Client: The target is a bacterial hemerythrin-like domain-containing protein: MQFIVWSDFFSTGINYIDGQHKKLIDIANDFHASVKNNANKSTMFSILNHLVSYAEEHFADEELIMRKAGVSAEHFEYHKDLHEKLTLSVFELNSELERGEPKTLHEIEVFLNDWLIKHILEEDRKMLPYSAKLKNYNPMMN

The starting minibinder is: QLEIDVTVSRTEEFISARIRYRYRGEDRPFYMQGTYDRETGEIDVGDYRDKRILELLKATFLAAIQ

Co-folded model of the target and the binder:
Amino acid sequence: MQFIVWSDFFSTGINYIDGQHKKLIDIANDFHASVKNNANKSTMFSILNHLVSYAEEHFADEELIMRKAGVSAEHFEYHKDLHEKLTLSVFELNSELERGEPKTLHEIEVFLNDWLIKHILEEDRKMLPYSAKLKNYNPMMN
Amino acid sequence: QLEIDVTVSRTEEFISARIRYRYRGEDRPFYMQGTYDRETGEIDVGDYRDKRILELLKATFLAAIQ
Repeated sequence: MQFIVWSDFFSTGINYIDGQHKKLIDIANDFHASVKNNANKSTMFSILNHLVSYAEEHFADEELIMRKAGVSAEHFEYHKDLHEKLTLSVFELNSELERGEPKTLHEIEVFLNDWLIKHILEEDRKMLPYSAKLKNYNPMMN
Repeated sequence: QLEIDVTVSRTEEFISARIRYRYRGEDRPFYMQGTYDRETGEIDVGDYRDKRILELLKATFLAAIQ
């Protein structure tokens, strides 16, 4: 059983972003499984390295889409700051694991939920009012 | 032109490197992280957008393996 299962309740109404969120869910579930199965540190760090790189691409794409949508400057800057804090929180988790600090599976579950699901529900879904015009927007296009 | 900050941490088992970089004229920093396993000699990184940053990460590990 995967820890996080995609639900249409998570949808931002923007297909490109929803696809990236599904991929982030896959990576989060991989990390959760690595902790649950007591994988070695090398395996855990590999998954966190991938999480950082994919999340950074996703955050940059999402910020581009927010600019395209015309959200207020205050909304944009706040959201961008949250994205950087999310990346830095992964670095902190990685450092704790490097130092051998024990983490329970529950603590990892709380982290992943706060990192991904809470951010989607509380912040990314604020894009819903703009979604009709952006449903099929692809930032890889000119 | 890139603005670059590098952070290295070391334990007896691993070396981690984190790079914060920003392209001139852009307000968004990007981050990249990699790890080096001292026992196996394996470098692990995520996907990368800019090969120059990957090469910097590899060079950082070479310098830090003392």

Consultant: All structures and binding outcomes here are predictions from modeled target–binder complexes, not measurements.

Client: What does Arg49→Leu do in the binder?

Consultant: It is predicted to bind worse. This loop arginine forms a salt bridge with target Glu57, which leucine cannot make. The variant has no reliable pose, so the lost charge pairing is only a likely cause. Arg49 stays.

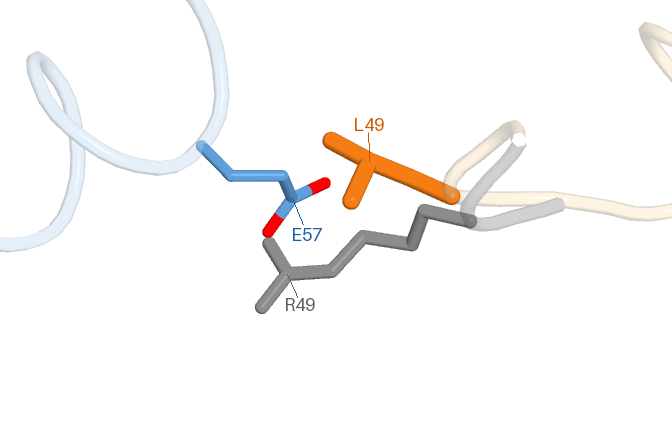
Arg49→Leu overlaid on the earlier pose near target Glu57, with the old side chain gray, the new orange and target residues blue. These views use one predicted model apiece and draw its polar contacts as dashes; only those that persist from model to model count as bonds in the text.

Client: And Tyr48→Leu?

Consultant: That ranks far better and becomes the baseline. The loop tyrosine has no stable target contact, and leucine only grazes target Ser53 and Glu57. The benefit may be indirect: binder Gln33 now packs against target Asn49 and Asn94, and binder Arg49 hydrogen-bonds to target Tyr16, although binder Arg20 loses its salt bridge to target Glu84.

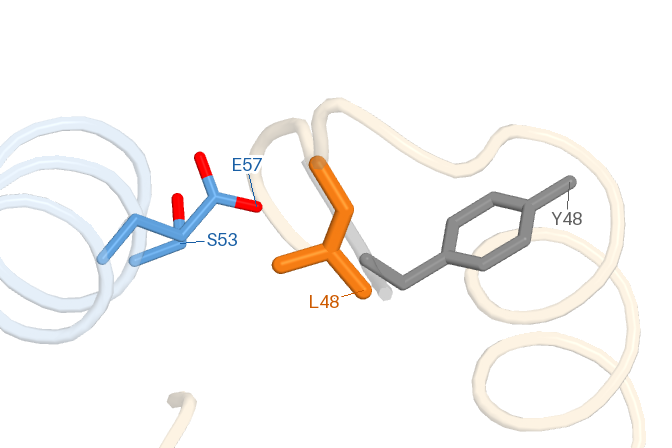
Tyr48→Leu beside target Ser53 and Glu57.

Client: What about Val45→Tyr?

Consultant: It is computed to be unfavorable, so the baseline stands. Either loop residue merely brushes target Asn49. Binder Asp27 even gains a salt bridge to target Lys80, so the contacts don't explain the decline.

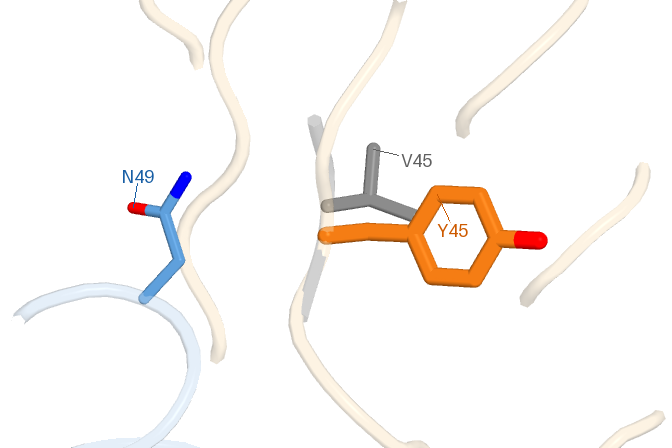
Val45→Tyr near target Asn49.

Client: How do Tyr31→Phe, Asp37→Gln and Asp44→Asn fare together?

Consultant: They rank far worse, with no dependable pose, and are dropped. Phenylalanine lacks the hydroxyl that strand 3's Tyr31 offers target Glu84. Asparagine removes the charge from strand 4's Asp44, which hydrogen-bonds to target Ser46 and Asn49, while binder Asp37 hardly reaches target Ser42. The first two losses are plausible causes, but neither is isolated.

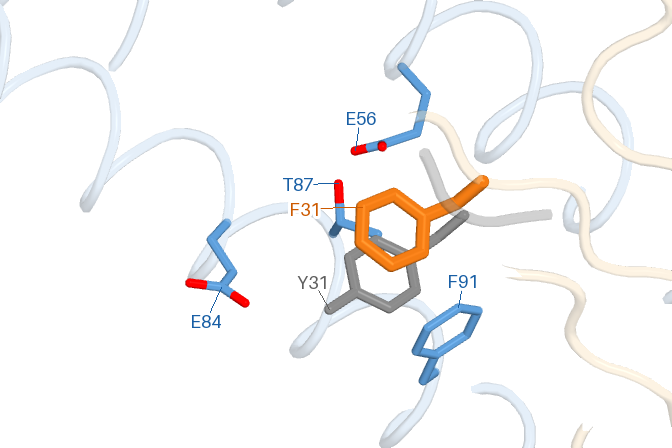
Tyr31→Phe overlaid on the earlier pose, with target Glu56, Glu84, Thr87 and Phe91.

Client: What happens with Arg28→His?

Consultant: The variant is predicted to bind far worse and cannot be placed with confidence. The baseline's loop arginine forms salt bridges with target Glu56 and Glu63 and rests on Ala60. Histidine, shorter and mostly neutral, probably cannot span that acidic pair. Arg28 stays.

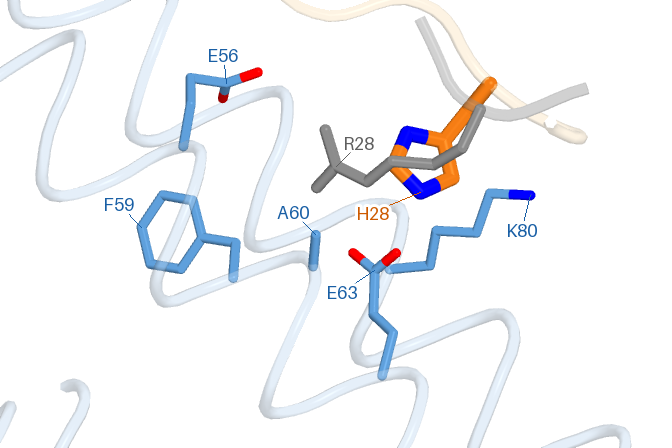
Arg28→His overlaid on the earlier pose, near target Glu56, Ala60 and Glu63.

Client: And Ser16→Thr, Phe30→Trp and Val45→Leu?

Consultant: This set is predicted to be advantageous, and all three enter the baseline. On strand 2, threonine keeps serine's hydrogen bond to target Glu98 and adds packing there. On strand 3, tryptophan extends phenylalanine's contact with target Ala60 across Glu56 and Glu57. Leu45 makes no lasting contact, while binder Arg18 gains a salt bridge to target Glu98. Broader packing may help, though no single mutation can take the credit.

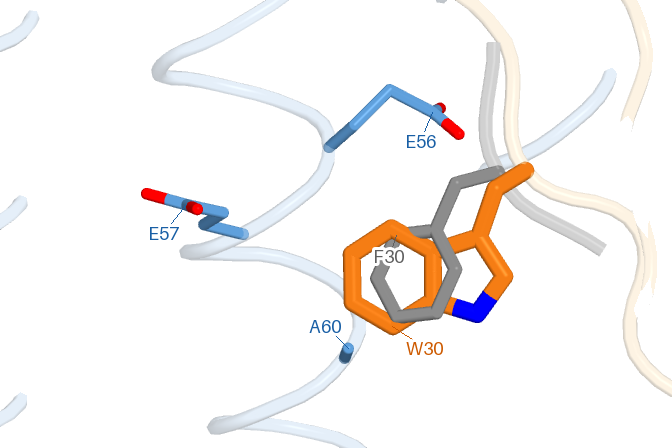
Phe30→Trp with target Glu56, Glu57 and Ala60.

Client: What of Gln33→Ser, Gly34→Tyr, Asp44→Ser and Asp47→Tyr?

Consultant: That variant is far inferior by the score and is discarded. On strand 3, Ser33 still reaches target Asn49 and Phe91 but loses Asn94. Ser44 gives up aspartate's side-chain hydrogen bonds to target Ser46 and Asn49. Binder position 34 still only skims Asn49, and Tyr47 adds packing on target Glu57. The shorter serines may thin the polar network too much.

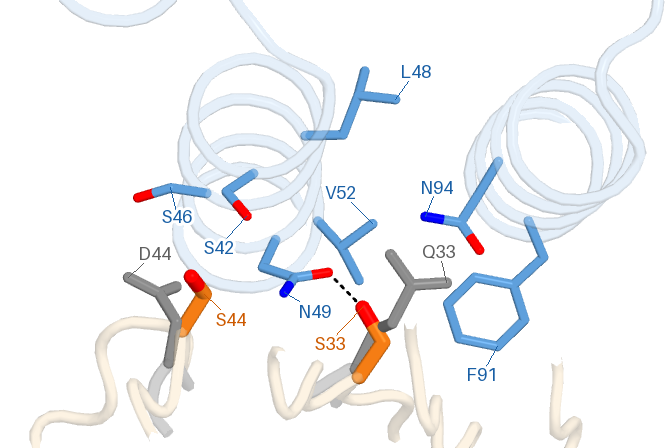
Gln33→Ser and Asp44→Ser among target Ser46, Asn49, Phe91 and Asn94.

Client: How about Arg18→Thr, Pro29→Ile and Asp37→Arg?

Consultant: These are computed to be highly unfavorable and are not kept. Strand 2's Arg18 lies against target Phe91, hydrogen-bonds to its backbone and to Ser95, and pairs with Glu98. Threonine lacks that reach and charge. Binder Pro29 and Asp37 have only glancing contacts, making Arg18 the main suspect, but no trustworthy pose emerges to support this.

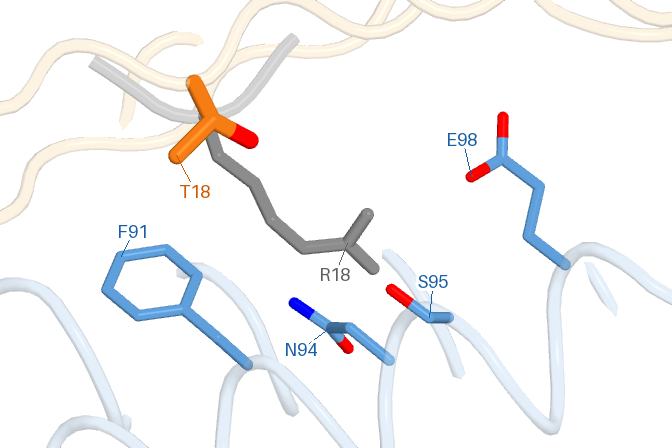
Arg18→Thr with target Phe91, Ser95 and Glu98.

Client: And Arg18→Phe, Met32→Asn, Gln33→Leu and Asp44→His?

Consultant: The combination ranks far worse, leaving the baseline unchanged and the pose uncertain. Phe18 and Leu33 cannot make the side-chain hydrogen bonds their predecessors form around target Phe91. Histidine replaces the carboxylate facing target Ser46 and Asn49, while binder Met32 has little contact to lose. Disrupting several polar sites at once is a reasonable explanation.

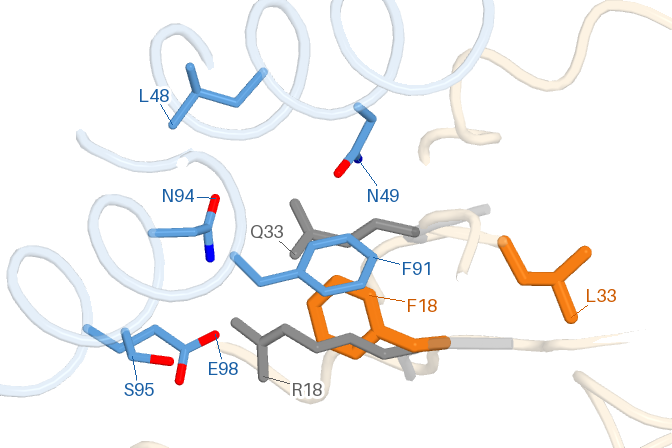
Arg18→Phe and Gln33→Leu overlaid on the earlier pose, near target Asn49, Phe91, Asn94 and Glu98.

Client: What do Thr11→Lys, Arg28→His and Thr35→Asn do?

Consultant: They are predicted to be severely damaging, give no reliable pose and are set aside. Binder Thr11 only brushes target Glu98, whereas strand 3's Thr35 packs on target Phe45 and hydrogen-bonds to Asn49. Arg28→His ranks far worse alone, so it could account for this without the others.

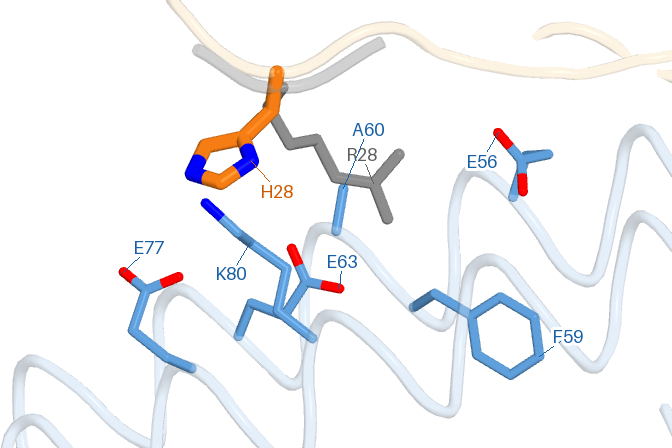
Arg28→His overlaid on the earlier pose, with target Glu56, Glu63 and Lys80.

Client: What about Arg24→Pro, Pro29→Val, Gly46→Pro and Ile53→Ala?

Consultant: This variant is superior by the score and becomes the baseline. Loop residue Pro46 packs against target Asn49 and Ser53, which glycine scarcely reaches, and its ring may stiffen the loop. Binder positions 24 and 53 have no persistent contact before or after, and 29 still grazes target Glu56 and Glu84. Pro46 is the visible gain, though its contribution is not isolated.

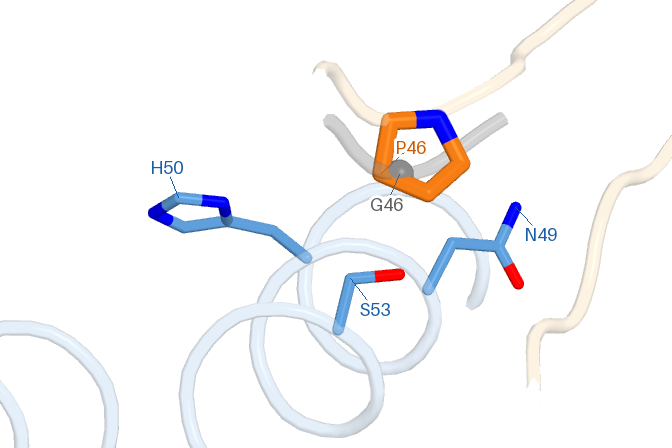
Gly46→Pro beside target Asn49, His50 and Ser53.

Client: And Ser9→Lys, Thr11→Val and Pro46→Ala?

Consultant: Together they are predicted to bind worse and are dropped. On strand 1, Lys9 turns a hydrogen bond with target Glu98 into a salt bridge, and Val11 packs there too. But Ala46 only skims the surface proline covers, binder Glu13 and Phe14 lose target Lys41, and binder Thr35 loses target Phe45. These losses may outweigh the gains, which include binder Glu12 pairing with Lys41.

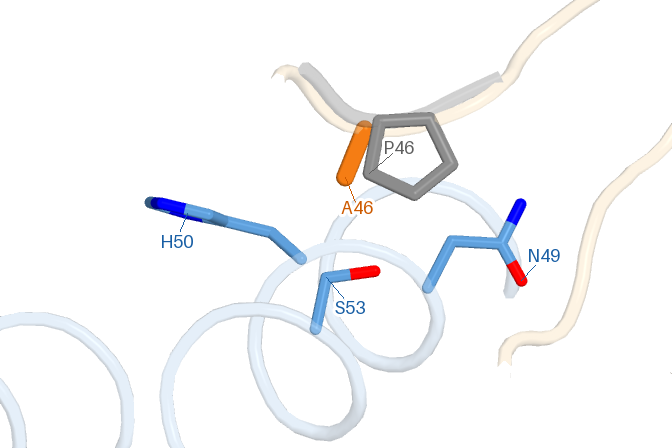
Pro46→Ala beside target Asn49, His50 and Ser53.

Client: How do Trp30→Tyr, Tyr31→Arg, Gln33→Tyr and Leu48→Arg fare?

Consultant: They rank far worse, so the baseline holds. Arg31 forms salt bridges with target Glu56 and Glu84, and Arg48 hydrogen-bonds to target Ser53. However, Tyr30 retains only target Ala60, Tyr33 loses target Phe91 and the hydrogen bond to Asn94, and binder Thr35 loses both its partners. The added charge pairs apparently cannot compensate.

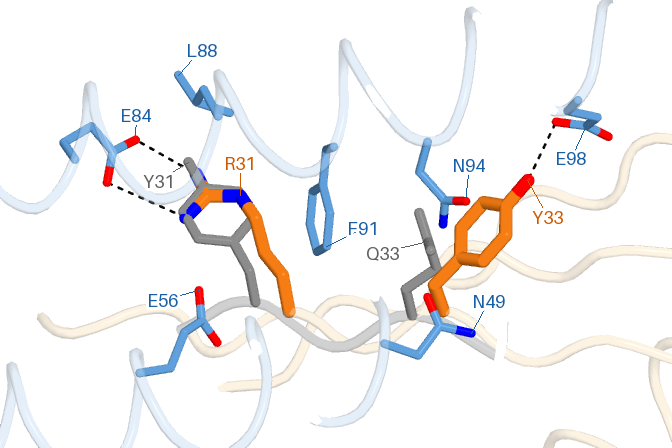
Tyr31→Arg and Gln33→Tyr among target Asn49, Glu56, Glu84, Phe91 and Asn94.

Client: What happens with Ser9→Lys, Phe14→Trp, Tyr31→Asn and Asp44→Gln?

Consultant: The set is computed to be strongly unfavorable and is not adopted. Lys9 again pairs with target Glu98, while binder Arg18 loses that salt bridge. On strand 2, Trp14 keeps phenylalanine's packing on target Lys41, Ser42 and Phe45. The smaller Asn31 loses target Glu84 and Leu88, and Gln44 lacks aspartate's side-chain hydrogen bonds. Any of these losses could contribute.

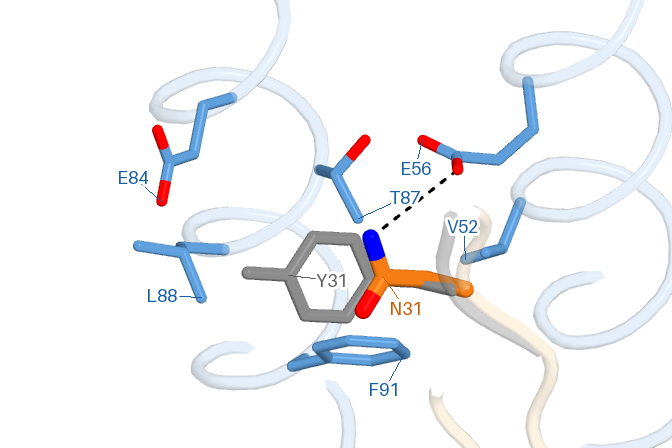
Tyr31→Asn with target Glu56, Glu84, Thr87, Leu88 and Phe91.

Client: And Phe14→Pro, Arg28→Pro and Pro46→Asp?

Consultant: That variant is predicted to bind far worse, has no credible pose and is discarded. It removes the aromatic ring on target Phe45, the charge between target Glu56 and Glu63, and the proline against target Asn49 and Ser53. Proline at binder position 14 may also distort the strand.

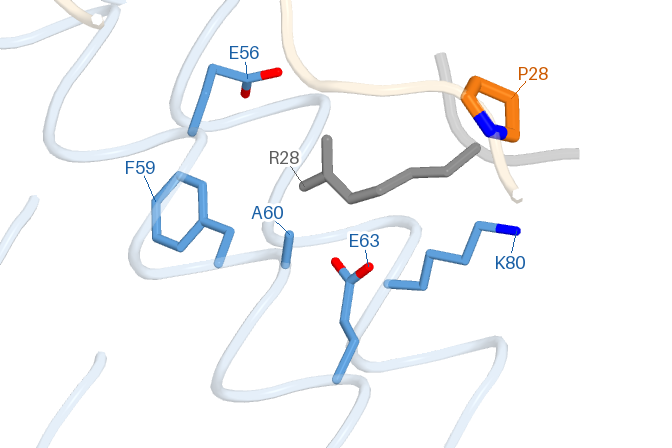
Arg28→Pro overlaid on the earlier pose, near target Glu56, Ala60 and Glu63.

Client: What does Arg18→Glu do?

Consultant: It ranks far worse, so Arg18 stays. Glutamate still packs on target Phe91 but loses the Ser95 hydrogen bond and the Glu98 salt bridge, and probably repels Glu98. Farther away, binder Arg28 loses its bridge to target Glu56. This lone mutation suggests that packing is not enough here.

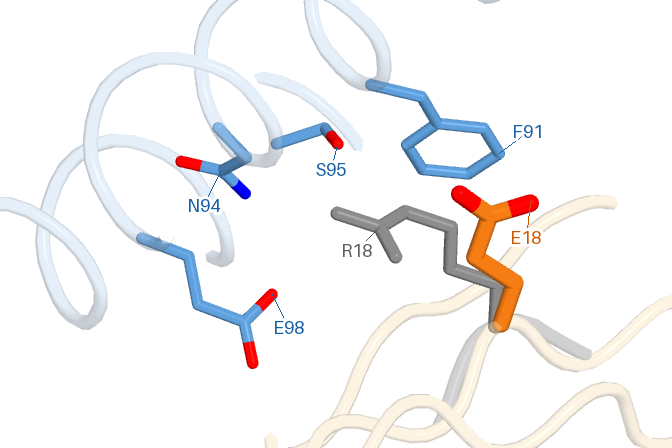
Arg18→Glu with target Phe91, Ser95 and Glu98.

Client: Which design is best overall?

Consultant: The baseline carrying Ser16→Thr, Arg24→Pro, Pro29→Val, Phe30→Trp, Val45→Leu, Gly46→Pro, Tyr48→Leu and Ile53→Ala. It ranks far better than the start and has a confidently predicted interface.

Its sequence is: QLEIDVTVSRTEEFITARIRYRYPGEDRVWYMQGTYDRETGEIDLPDLRDKRALELLKATFLAAIQ

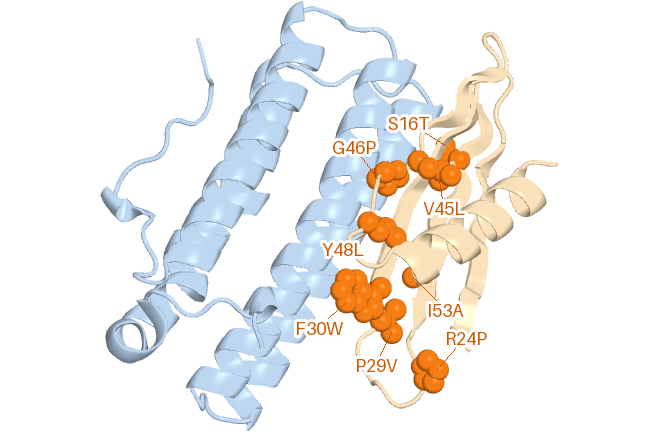
The final complex, with the target pale blue, the binder pale orange and side chains that differ from the start as orange spheres.

Client: So what does this target want from a binder?

Consultant: The predictions favor a sheet and its loops lying against the target's helices, with arginines meeting acidic patches. Binder Arg18 pairs with target Glu98, Arg28 with Glu56 and Glu63, and Arg49 with Glu57 and Asp61. Single mutations support all three, as well as leucine over tyrosine at binder position 48.

With less certainty, they favor aromatics: binder Phe14 on target Phe45, Trp30 over Glu56, Glu57 and Ala60, and Tyr31 between Glu84 and Phe91. Around target Asn49, they favor hydrogen-bonding side chains at binder Gln33, Thr35 and Asp44, with Pro46 packed alongside.

Avoid removing or reversing the arginines' charges, placing tyrosine at binder position 45, or trading established packing and hydrogen bonds for extra salt bridges.